Supplementary Note: Mutations in a Nanobody Directed at SdhE

The target is the FAD assembly factor SdhE from Pseudomonadota.

Target sequence: MDNQLLLKKILYRSKYRGCKETDFLLGNFFTNHAQDLEQYDLELCEDFLNEDDMMIYDWIVTKDDFPKKYQKIILAIRNFHDINR

Starting nanobody, numbered sequentially along the chain: QVQLVESGGGLVQAGGSLKVSCAASGRTISPFNMAWFRQAPGKEREFVSGIKVLGSTHYADSVKGRFTISRDNTKNTVSLQMDSLKPEDTAVYYCAANNGRSGDISPAGVYDYWGQGTQVTVSS

Folding the sequences together gives this model.
């Protein structure tokens, strides 16, 4: 898939999930960092956004633990929203 | 609270190299955008280089190809390797951090945490 098409998909999926909590947590973060996603890892971002909303919410908000492969994304989103211990 | 302390400044001959470092305490810096700014006497503080939370690096045009920013999350440090130094690089260099809410990291006003600065002097 063209990186520009994948980027557009990622931004859409981060804003329009059908869940207000995850739309809020994810939309502004991915939009704010849109120009950096290609250098980071578009496929990892897509994998993260394909996870269930309840899992994503728990990893960011309620739980201490999360899959190690998503650590940078989750810690960055937590800091973006001042969700820190 | 994040506390930032710069080190590694000094006097160096033109054409030489110097590495400045920023040690952070209070929190890990892995989820922060980090940047270096510099201020010469009588001038406004200017953006030098930044490393965003997702790893992308950015440089002012005046330092591209000569300076390299890096981050070591294990040591909780950000470093700036400065090569091919010129007298116009003489300034106090400041480390800064923000929580990733700004996509544009070049304005000084987007940074919440600042170090005290370290002097770099480049002589002819």
């Amino acid at each position: 898939m063209d990186n520009q098409l994948l980027l557009k998909k990622i931004l859409y999926r981060s804003k329009y999930r059908g869940c207000k909590e995850t739309d809020f947590l994810l939309g502004n973060f991915f939009t704010n960092h849109a120009q950096d996603l290609e250098q980071y890892d578009l496929e990892l971002c897509e994998d993260f956004l394909n996870e269930d909303d309840m899992m994503i919410y728990d990893w960011i908000v309620t739980k201490d633990d999360f899959p190690k492969k998503y650590q940078k994304i989750i810690l960055a989103i937590r800091n973006f929203h001042d969700i820190n211990r | 609270q994040v506390q930032l302390v710069e080190s590694g400044g000094g006097l160096v001959q033109a054409g030489g190299s110097l590495k400045v470092s920023c040690a952070a305490s209070g929190r890990t810096i892995s989820p922060f955008n980090m940047a270096w700014f510099r201020q010469a006497p009588g001038k406004e503080r200017e953006f030098v280089s930044g490393i965003k939370v997702l790893g992308s690096t950015h440089y002012a045009d005046s330092v591209k190809g000569r300076f390299t920013i890096s981050r070591d999350n294990t040591k909780n440090t950000v470093s700036l390797q400065m090569d091919s130094l010129k007298p116009e690089d003489t300034a106090v260099y400041y480390c800064a951090a923000n929580n990733g809410r700004s996509g544009d990291i070049s304005p000084a006003g987007v940074y919440d945490y600042w170090g005290q600065g370290t002097q770099v002097t480049v002589s002819s």

All structures and binding effects described here are computed, the latter from a model's own assessment of the interface; none is measured.

1. The first design is R27K + G100D + S102V, made in the incumbent, here the starting nanobody. R27, in CDR1, hydrogen-bonds to target N79 and N84. In CDR3, the backbone of G100 hydrogen-bonds to target H33, and S102 only grazes target N32. In the R27K + G100D + S102V variant, the interaction with the target is predicted to be greatly weakened, and the incumbent stays. The model does not settle on a reliable arrangement, so no new contacts can be read. One possible reason is that D100 places a charged side chain where glycine has none, but the three mutations are not separated.

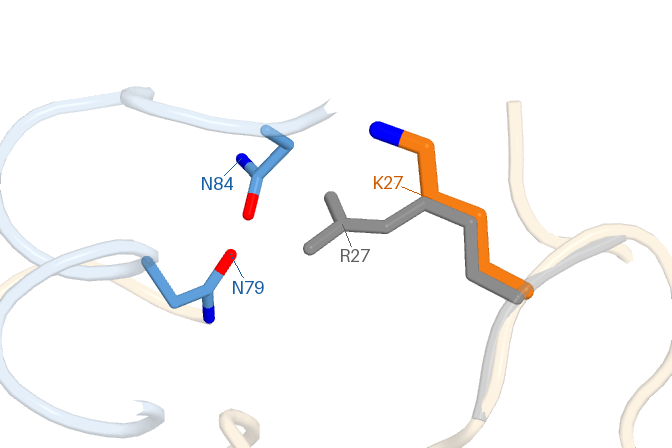
Close-up of R27K, with the variant laid onto the earlier design's pose: the old side chain is gray, the new one orange, and target residues N79 and N84 blue. The close-ups each come from a single predicted structure, whose polar contacts are dashed; the text counts only contacts that most of the models share.

2. The next design is P31I + L54Q. P31, in CDR1, packs against target L75 and N79 and makes a backbone hydrogen bond to N79. L54, in CDR2, packs against target H33, Y40 and K72. After P31I + L54Q, the binder is predicted to hold on to the target much more loosely than the incumbent does, and the incumbent stays. The pose is again too uncertain to show what I31 and Q54 touch. Q54 probably fits poorly because it puts a polar amide where a hydrophobic side chain packs, though P31I may contribute.

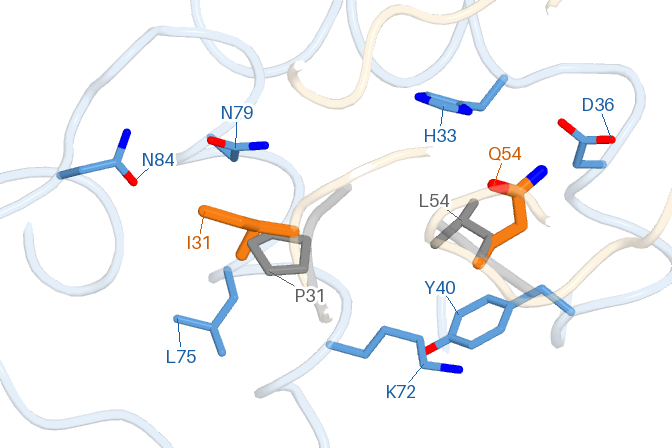
Close-up of P31I and L54Q, with the variant laid onto the earlier design's pose, near target residues H33, D36, Y40, K72, L75, N79 and N84.

3. This design is P31S + K52H + N99L + G103H. P31 has the contacts given above. K52, in CDR2, packs against target D36 and forms a salt bridge with it. N99, in CDR3, packs on target N79, hydrogen-bonds to it through its backbone, and hydrogen-bonds to target D82. G103 lies at the edge of the contact, near target N32. The effect of the four mutations on this binder is a large predicted loss of affinity, and the incumbent stays. No dependable pose emerges. L99 cannot hydrogen-bond through its side chain as N99 can, which may explain part of the loss; the rest cannot be assigned.

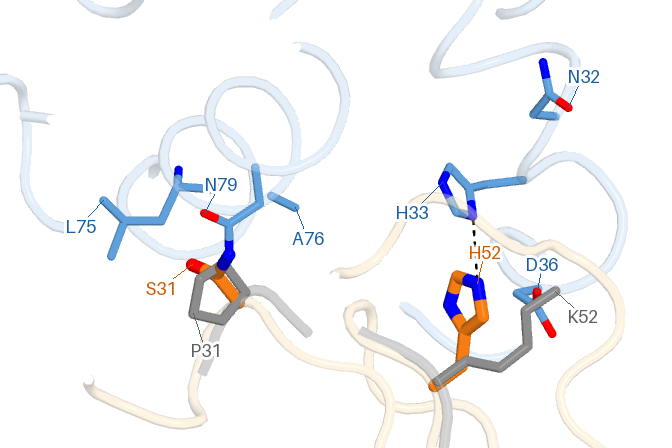
Close-up of P31S and K52H near target residues N32, H33, D36, L75, A76 and N79.

4. This design is T57D + S102R. Both old residues sit at the margin: T57, in CDR2, brushes target Q39, and S102, in CDR3, brushes target N32. In the T57D + S102R variant, the interaction with the target is predicted to be about preserved, and the incumbent is kept. D57 has no lasting contact with the target, and R102 still only skims N32. The likely reason is simply that neither position carries much of the interface, so even a change of charge has little to act on.

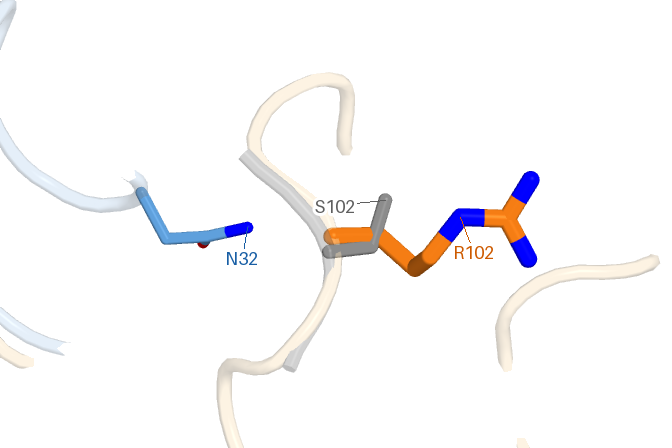
Close-up of S102R near target residue N32.

5. This design is K52R + V53I + L54F, three neighbors in CDR2. K52 packs on and pairs with target D36, V53 packs on target A76, and L54 packs on target H33, Y40 and K72. After K52R + V53I + L54F, the binder is predicted to hold on to the target much more tightly than the incumbent does, and this design becomes the incumbent. R52 still packs on D36, though without the salt bridge. I53 packs on H33, and its backbone hydrogen-bonds to D36 and K72. F54 now packs on F29, H33, D36, L37, Y40 and K72, and the backbones of F54, G55 and S56 all hydrogen-bond to D36. The larger aromatic ring of F54 probably fills this site better than leucine, but the three mutations are tested only together.

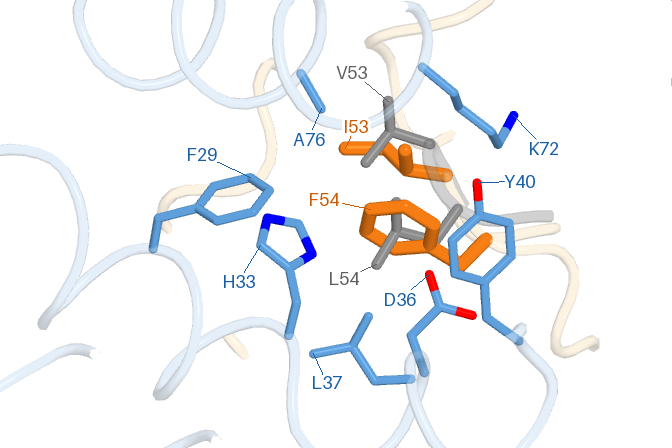
Close-up of L54F and V53I near target residues F29, H33, D36, L37, Y40, K72 and A76.

6. This design is F54Y + S56Y, again in CDR2. F54 has the broad packing just described. S56 hydrogen-bonds to target D36 through both backbone and side chain, and packs on D36 and Q39. The effect of F54Y + S56Y on this binder is a large predicted loss of affinity, and the incumbent stays. The model gives no trustworthy placement for either tyrosine. Y54 adds a polar hydroxyl to a ring that packs well without one, and Y56 is far bulkier than serine; either could be responsible.

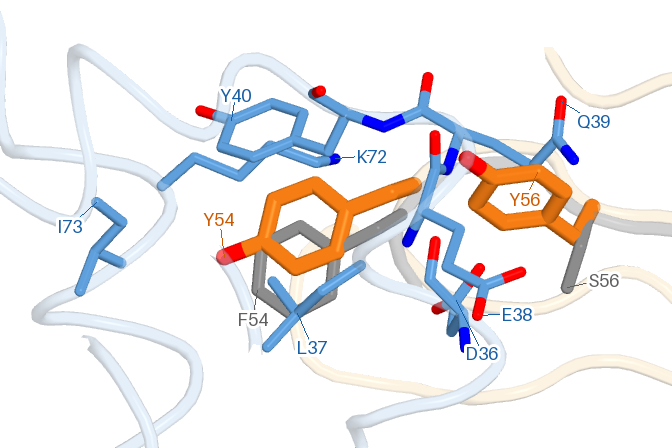
Close-up of F54Y and S56Y, with the variant laid onto the earlier design's pose, near target residues D36, L37, E38, Q39, Y40, K72 and I73.

7. This design is F32I + I53L + S56Y. F32, in CDR1, packs on target N79; I53 and S56, in CDR2, have the contacts given above. In the F32I + I53L + S56Y variant, the interaction with the target is predicted to be greatly weakened, and the incumbent stays. I32 merely grazes N79. L53 keeps its backbone hydrogen bond to K72 but loses the one to D36, and packs on A76 instead of H33. Y56 keeps its backbone bond and packing but loses the side-chain hydrogen bond to D36. Packing by P31 on N79, F54 on K72 and R101 on F80 also disappears. The loss is probably the sum of these many small ones, with no single mutation to blame.

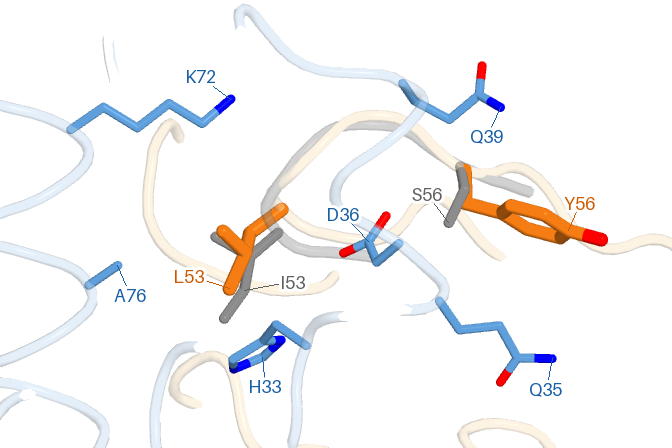
Close-up of I53L and S56Y near target residues H33, Q35, D36, Q39, K72 and A76.

8. This design is F54W + S56H. F54 packs across the target's helices, while S56 holds D36 and packs on Q39. After F54W + S56H, the binder is predicted to hold on to the target much more loosely than the incumbent does, and the incumbent stays. W54 is well occupied: it packs on F29, D36, Y40, K72, I73 and A76 and hydrogen-bonds to H33. R52 regains a salt bridge with D36, and the backbone of N99 bonds to N79. However, H56 packs only on Q39, and the backbone hydrogen bonds from I53, F54, G55 and S56 to D36 are all gone. The larger tryptophan may displace the loop from D36, though S56H could do the same.

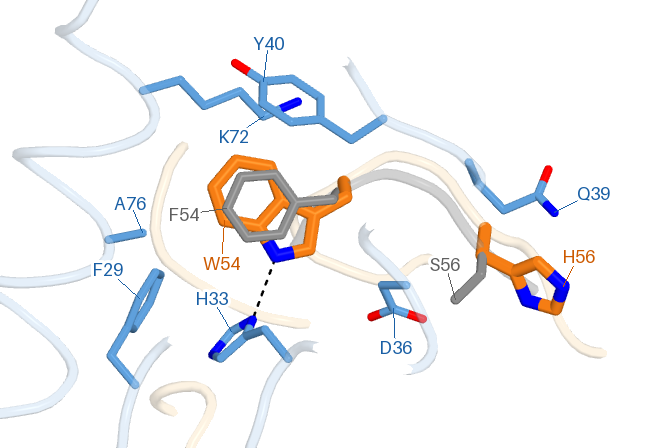
Close-up of F54W and S56H near target residues F29, H33, D36, Q39, Y40, K72 and A76.

9. This design is F54Y + R101F. F54 is as before. R101, in CDR3, forms a salt bridge with target D82, packs on F80, hydrogen-bonds to the backbone of F80 through its side chain, and bonds to N32 through its own backbone. The effect of F54Y + R101F on this binder is a large predicted loss of affinity, and the incumbent stays. No firm pose is available. F101 has no charge to pair with D82, a plausible reason for the loss, but F54Y is present too.

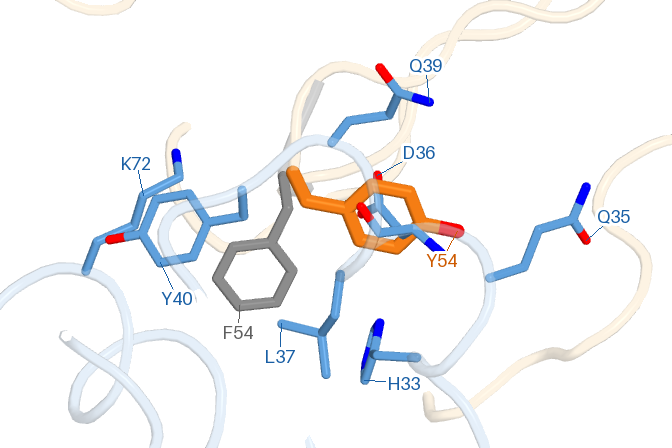
Close-up of F54Y, with the variant laid onto the earlier design's pose, near target residues H33, Q35, D36, L37, Q39, Y40 and K72.

10. This design is R52K + I53H + F54L. R52 packs on target D36, I53 packs on H33 and bonds through its backbone to D36 and K72, and F54 packs widely. In the R52K + I53H + F54L variant, the interaction with the target is predicted to be greatly weakened, and the incumbent stays. The new contacts cannot be resolved. Positions 52 and 54 return to their starting residues, so the variant lacks the aromatic ring at 54, and H53 replaces a hydrophobic side chain with a more polar one. Both changes plausibly hurt.

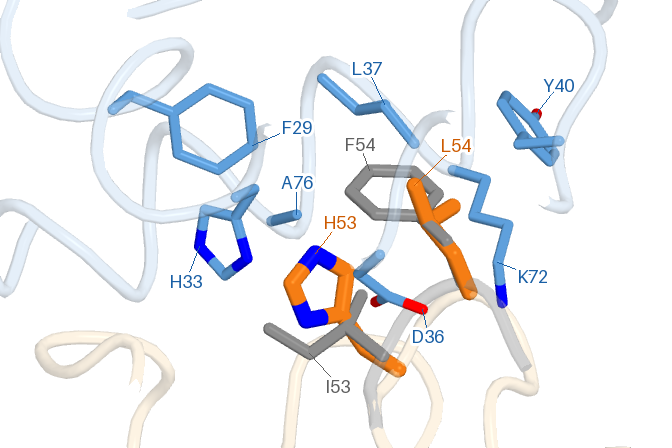
Close-up of F54L and I53H, with the variant laid onto the earlier design's pose, near target residues F29, H33, D36, L37, Y40, K72 and A76.

11. This design is R52N + F54W + G55L + S56N, four consecutive positions but one in CDR2. R52, G55 and S56 all meet target D36, G55 through its backbone alone, while F54 packs around it. After these mutations, the binder is predicted to hold on to the target much more loosely than the incumbent does, and the incumbent stays. The interface is not confidently modelled. L55 adds a side chain where glycine has none, which may disturb the backbone contacts with D36, but no mutation is isolated.

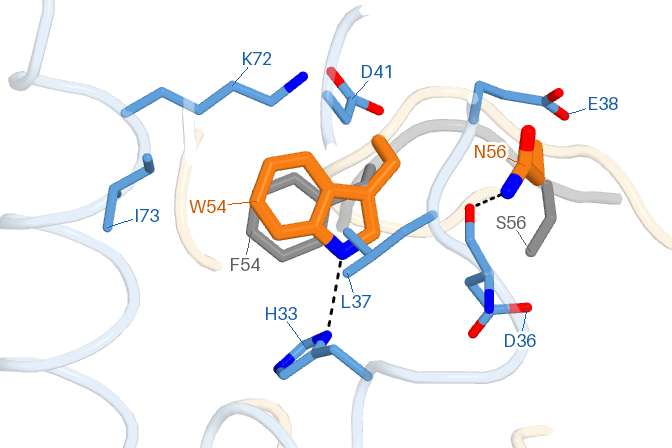
Close-up of F54W and S56N near target residues H33, D36, L37, E38, D41, K72 and I73.

12. This design is S30D + N99Q. S30, in CDR1, comes only lightly near target K72, and N99, in CDR3, now packs on target N79 without a hydrogen bond. The effect of S30D + N99Q on this binder is a predicted gain in affinity, and this design becomes the incumbent. The side chain of Q99 hydrogen-bonds to N79, including its backbone, and to D82, while still packing on N79. D30 makes no steady contact, and P31 no longer packs on L75. The longer amide of Q99 probably reaches partners that N99 misses, although S30D is never tested apart from it.

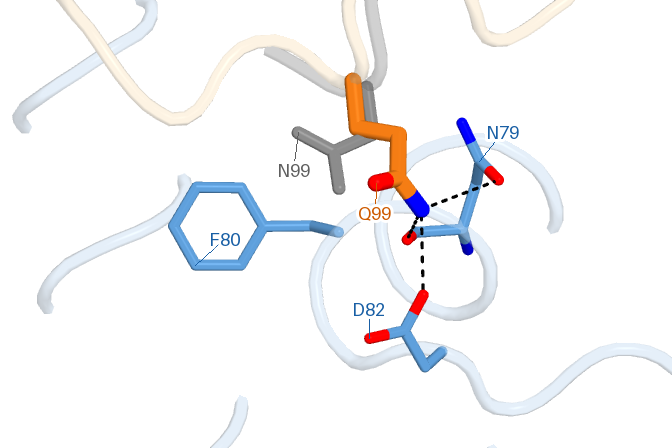
Close-up of N99Q near target residues N79, F80 and D82.

13. This design is R27A + F32I + R52S + S56K. R27 hydrogen-bonds to target N79 and N84, F32 packs on N79, R52 packs on D36, and S56 bonds to D36 and packs on Q39. In this variant, the interaction with the target is predicted to be greatly weakened, and the incumbent stays. A27 touches nothing steadily and I32 barely meets N79. S52 gains a hydrogen bond to D36, but K56 only packs on D36 and Q39, and the backbone bonds of I53 and F54 to D36 are lost. A27 is too short and nonpolar to replace arginine's hydrogen bonds, which is probably one part of a shared loss.

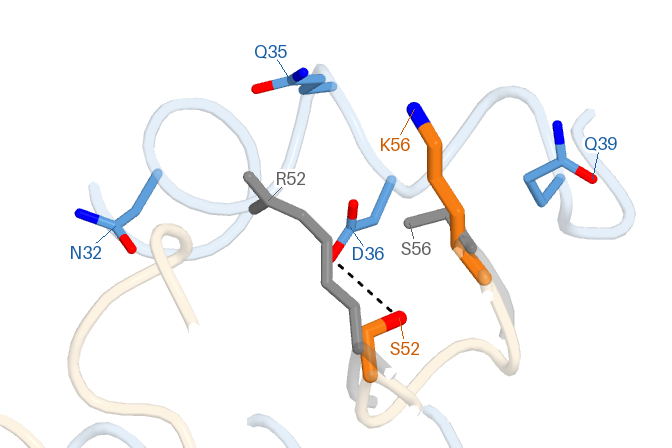
Close-up of S56K and R52S near target residues N32, Q35, D36 and Q39.

14. This design is F54W + S56A + S102T. F54 and S56 have their usual CDR2 contacts, and S102 only brushes target N32. After F54W + S56A + S102T, the binder is predicted to hold on to the target much more loosely than the incumbent does, and the incumbent stays. No reliable contacts emerge. A56 cannot make the side-chain hydrogen bond to D36 that serine makes, a likely contributor alongside the larger ring at 54.

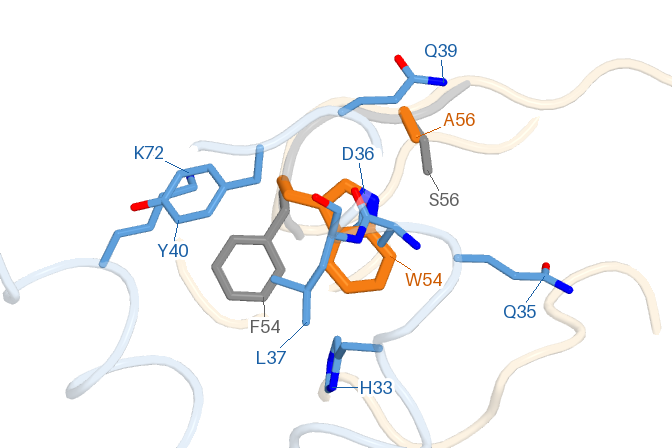
Close-up of F54W and S56A, with the variant laid onto the earlier design's pose, near target residues H33, Q35, D36, L37, Q39, Y40 and K72.

15. This design is I53L + F54K + S56K + R101K. The first three residues form the CDR2 contact with target H33, D36 and K72, and R101 pairs with D82 and holds F80 and N32. The effect of these mutations on this binder is a large predicted loss of affinity, and the incumbent stays. The pose is unresolved. K54 swaps an aromatic ring for a positive charge close to target K72, which probably repels it, but four changes at once leave the blame shared.

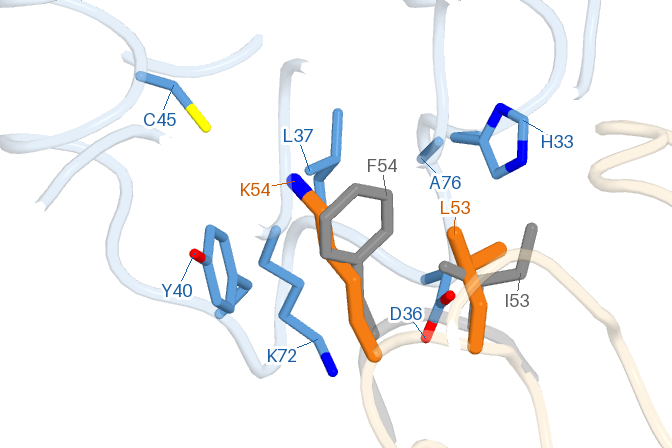
Close-up of F54K and I53L, with the variant laid onto the earlier design's pose, near target residues H33, D36, L37, Y40, C45, K72 and A76.

16. This design is R27K + Q99N. R27 hydrogen-bonds to target N79 and N84, and Q99 bonds to N79 and D82 while packing on N79. In the R27K + Q99N variant, the interaction with the target is predicted to be weakened, and the incumbent stays. K27 keeps only the hydrogen bond to N84, and N99 only packs on N79. P31 gains packing on L75 and A76, which does not appear to compensate. Fewer hydrogen bonds from the two shortened or simplified side chains are the likely reason.

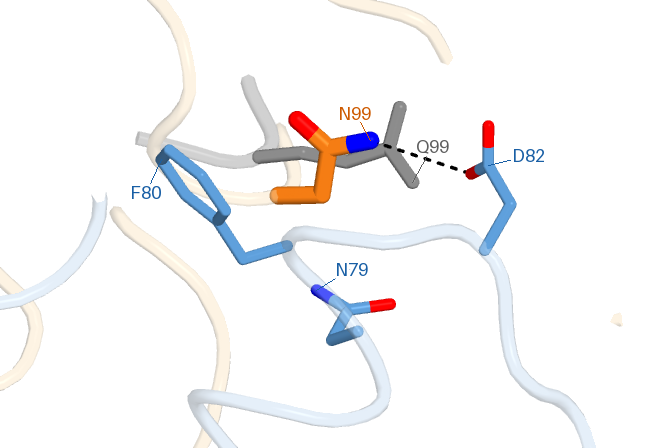
Close-up of Q99N near target residues N79, F80 and D82.

17. This design is R27K + P31A + R52A + Q99N. R27 and Q99 are as in the previous paragraph; P31 packs on target N79 and bonds to it through its backbone, and R52 packs on D36. After these mutations, the binder is predicted to hold on to the target more tightly than the incumbent does, and this design becomes the incumbent. K27 only grazes N79 and N84, and N99 just packs on N79. A31 keeps its backbone bond and packs on L75 and A76, and A52 still packs on D36. I53 trades packing on H33 for packing on K72, while D30 now packs on K72 and forms a salt bridge with it. Since R27K + Q99N alone is predicted to weaken binding, P31A + R52A together account for the reversal, perhaps by letting D30 pair with the opposite charge of K72.

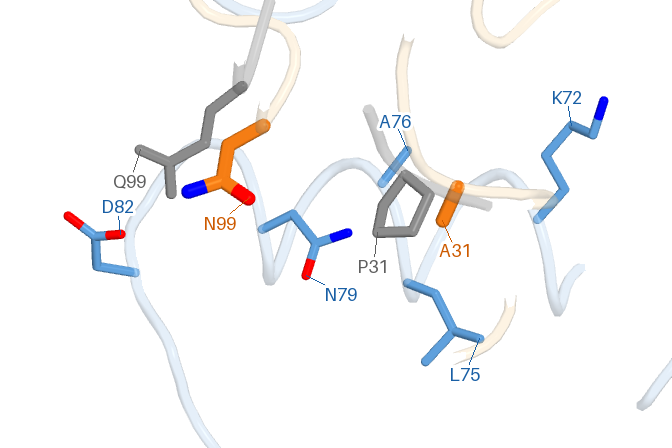
Close-up of Q99N and P31A near target residues K72, L75, A76, N79 and D82.

18. This design is R101K + S102G + G103S, all in CDR3. R101 pairs with target D82, packs on F80 and hydrogen-bonds to the backbones of neither more nor less than F80 by its side chain, and to N32 by its own backbone; S102 and G103 lie lightly against N32. The effect of R101K + S102G + G103S on this binder is a predicted loss of affinity, and the incumbent stays. K101 keeps the salt bridge and the packing but loses both hydrogen bonds. The backbones of G100, G102 and S103 gain bonds to N32. Lysine keeps arginine's charge but has less capacity for hydrogen bonding, which probably matters here, though the neighboring mutations may also contribute.

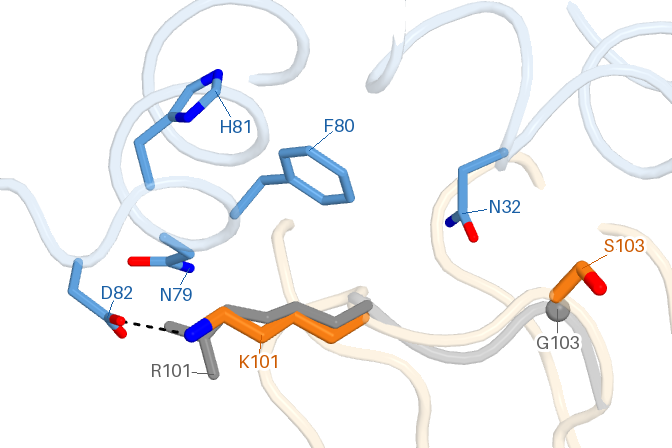
Close-up of R101K and G103S near target residues N32, N79, F80, H81 and D82.

19. This design is A31L + A52K + N99Y. A31 packs on target L75 and A76 and bonds to N79 through its backbone, A52 packs on D36, and N99 packs on N79. In the A31L + A52K + N99Y variant, the interaction with the target is predicted to be greatly weakened, and the incumbent stays. L31 packs on K72 and L75 but loses A76 and the bond to N79. K52 and Y99 keep the packing of the residues they replace. I53 loses its packing on K72 and A76, and R101 its backbone bond to N32. The larger side chains probably crowd the loops out of position; which one matters most is unknown.

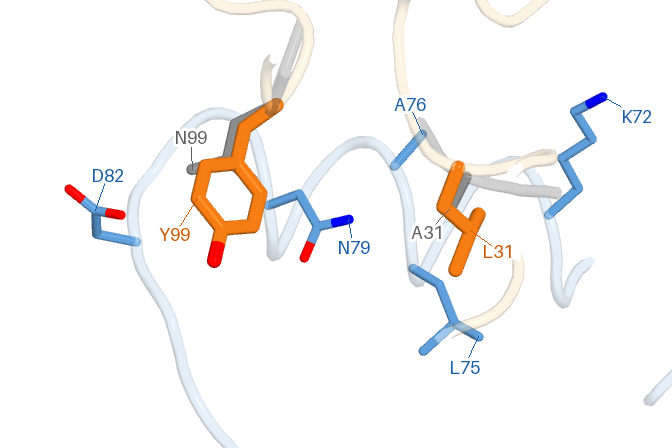
Close-up of A31L and N99Y near target residues K72, L75, A76, N79 and D82.

The overall best is the design of paragraph 17. Relative to the starting nanobody it carries R27K + S30D + P31A + K52A + V53I + L54F, with N99 back at its original identity, and its predicted binding is far stronger than that of the start.

Final nanobody: QVQLVESGGGLVQAGGSLKVSCAASGKTIDAFNMAWFRQAPGKEREFVSGIAIFGSTHYADSVKGRFTISRDNTKNTVSLQMDSLKPEDTAVYYCAANNGRSGDISPAGVYDYWGQGTQVTVSS

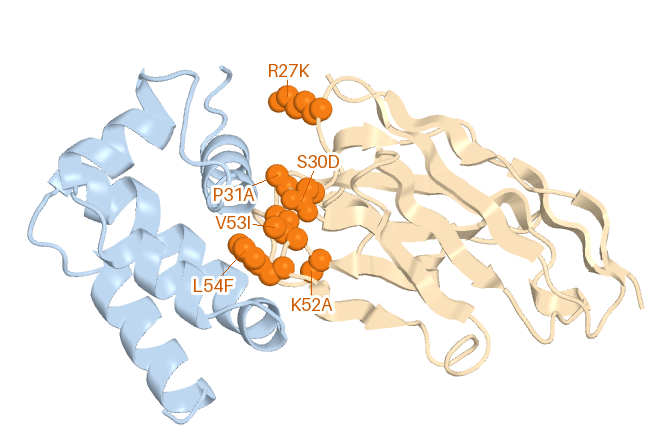
The whole final complex, with the target in pale blue, the binder in pale orange, and the side chains that differ from the start as orange spheres.

What this target wants from a binder, as far as the predictions show, is first a hydrophobic aromatic side chain at position 54, set among target F29, H33, D36, L37, Y40 and K72. Phenylalanine is favored; every design replacing it with tyrosine, tryptophan, leucine or lysine is predicted to be much weaker, always with other mutations present. Beside it, isoleucine at 53 belongs to the best designs, while leucine and histidine appear only in poor ones. Around target D36, the predictions favor keeping G55 and a small, hydrogen-bonding serine at 56: the larger, charged or nonpolar replacements tried there all accompany large losses. Position 52 needs no positive charge, since alanine serves in the best design.

In CDR1, an acidic residue at 30 can pair with target K72, and a small alanine at 31 suits L75, A76 and N79, whereas isoleucine, serine and leucine at 31 occur only in much weaker designs. F32 is best left alone, as both designs with isoleucine there fare badly. Lysine at 27 is tolerated in the best design but is not shown to help.

In CDR3, the predictions favor arginine at 101, which offers both charge for target D82 and hydrogen bonds around F80. At 99, asparagine and glutamine each appear in improved designs, so the preference depends on the surroundings; leucine and tyrosine do not. G100 is safest unchanged, on the evidence of one combined design. Positions 57 and 102 have little influence in the one design that leaves the rest of the interface intact. The main things to avoid are polar or positively charged replacements at 54, bulk at 31, 55 and 56, and loss of the arginine at 101.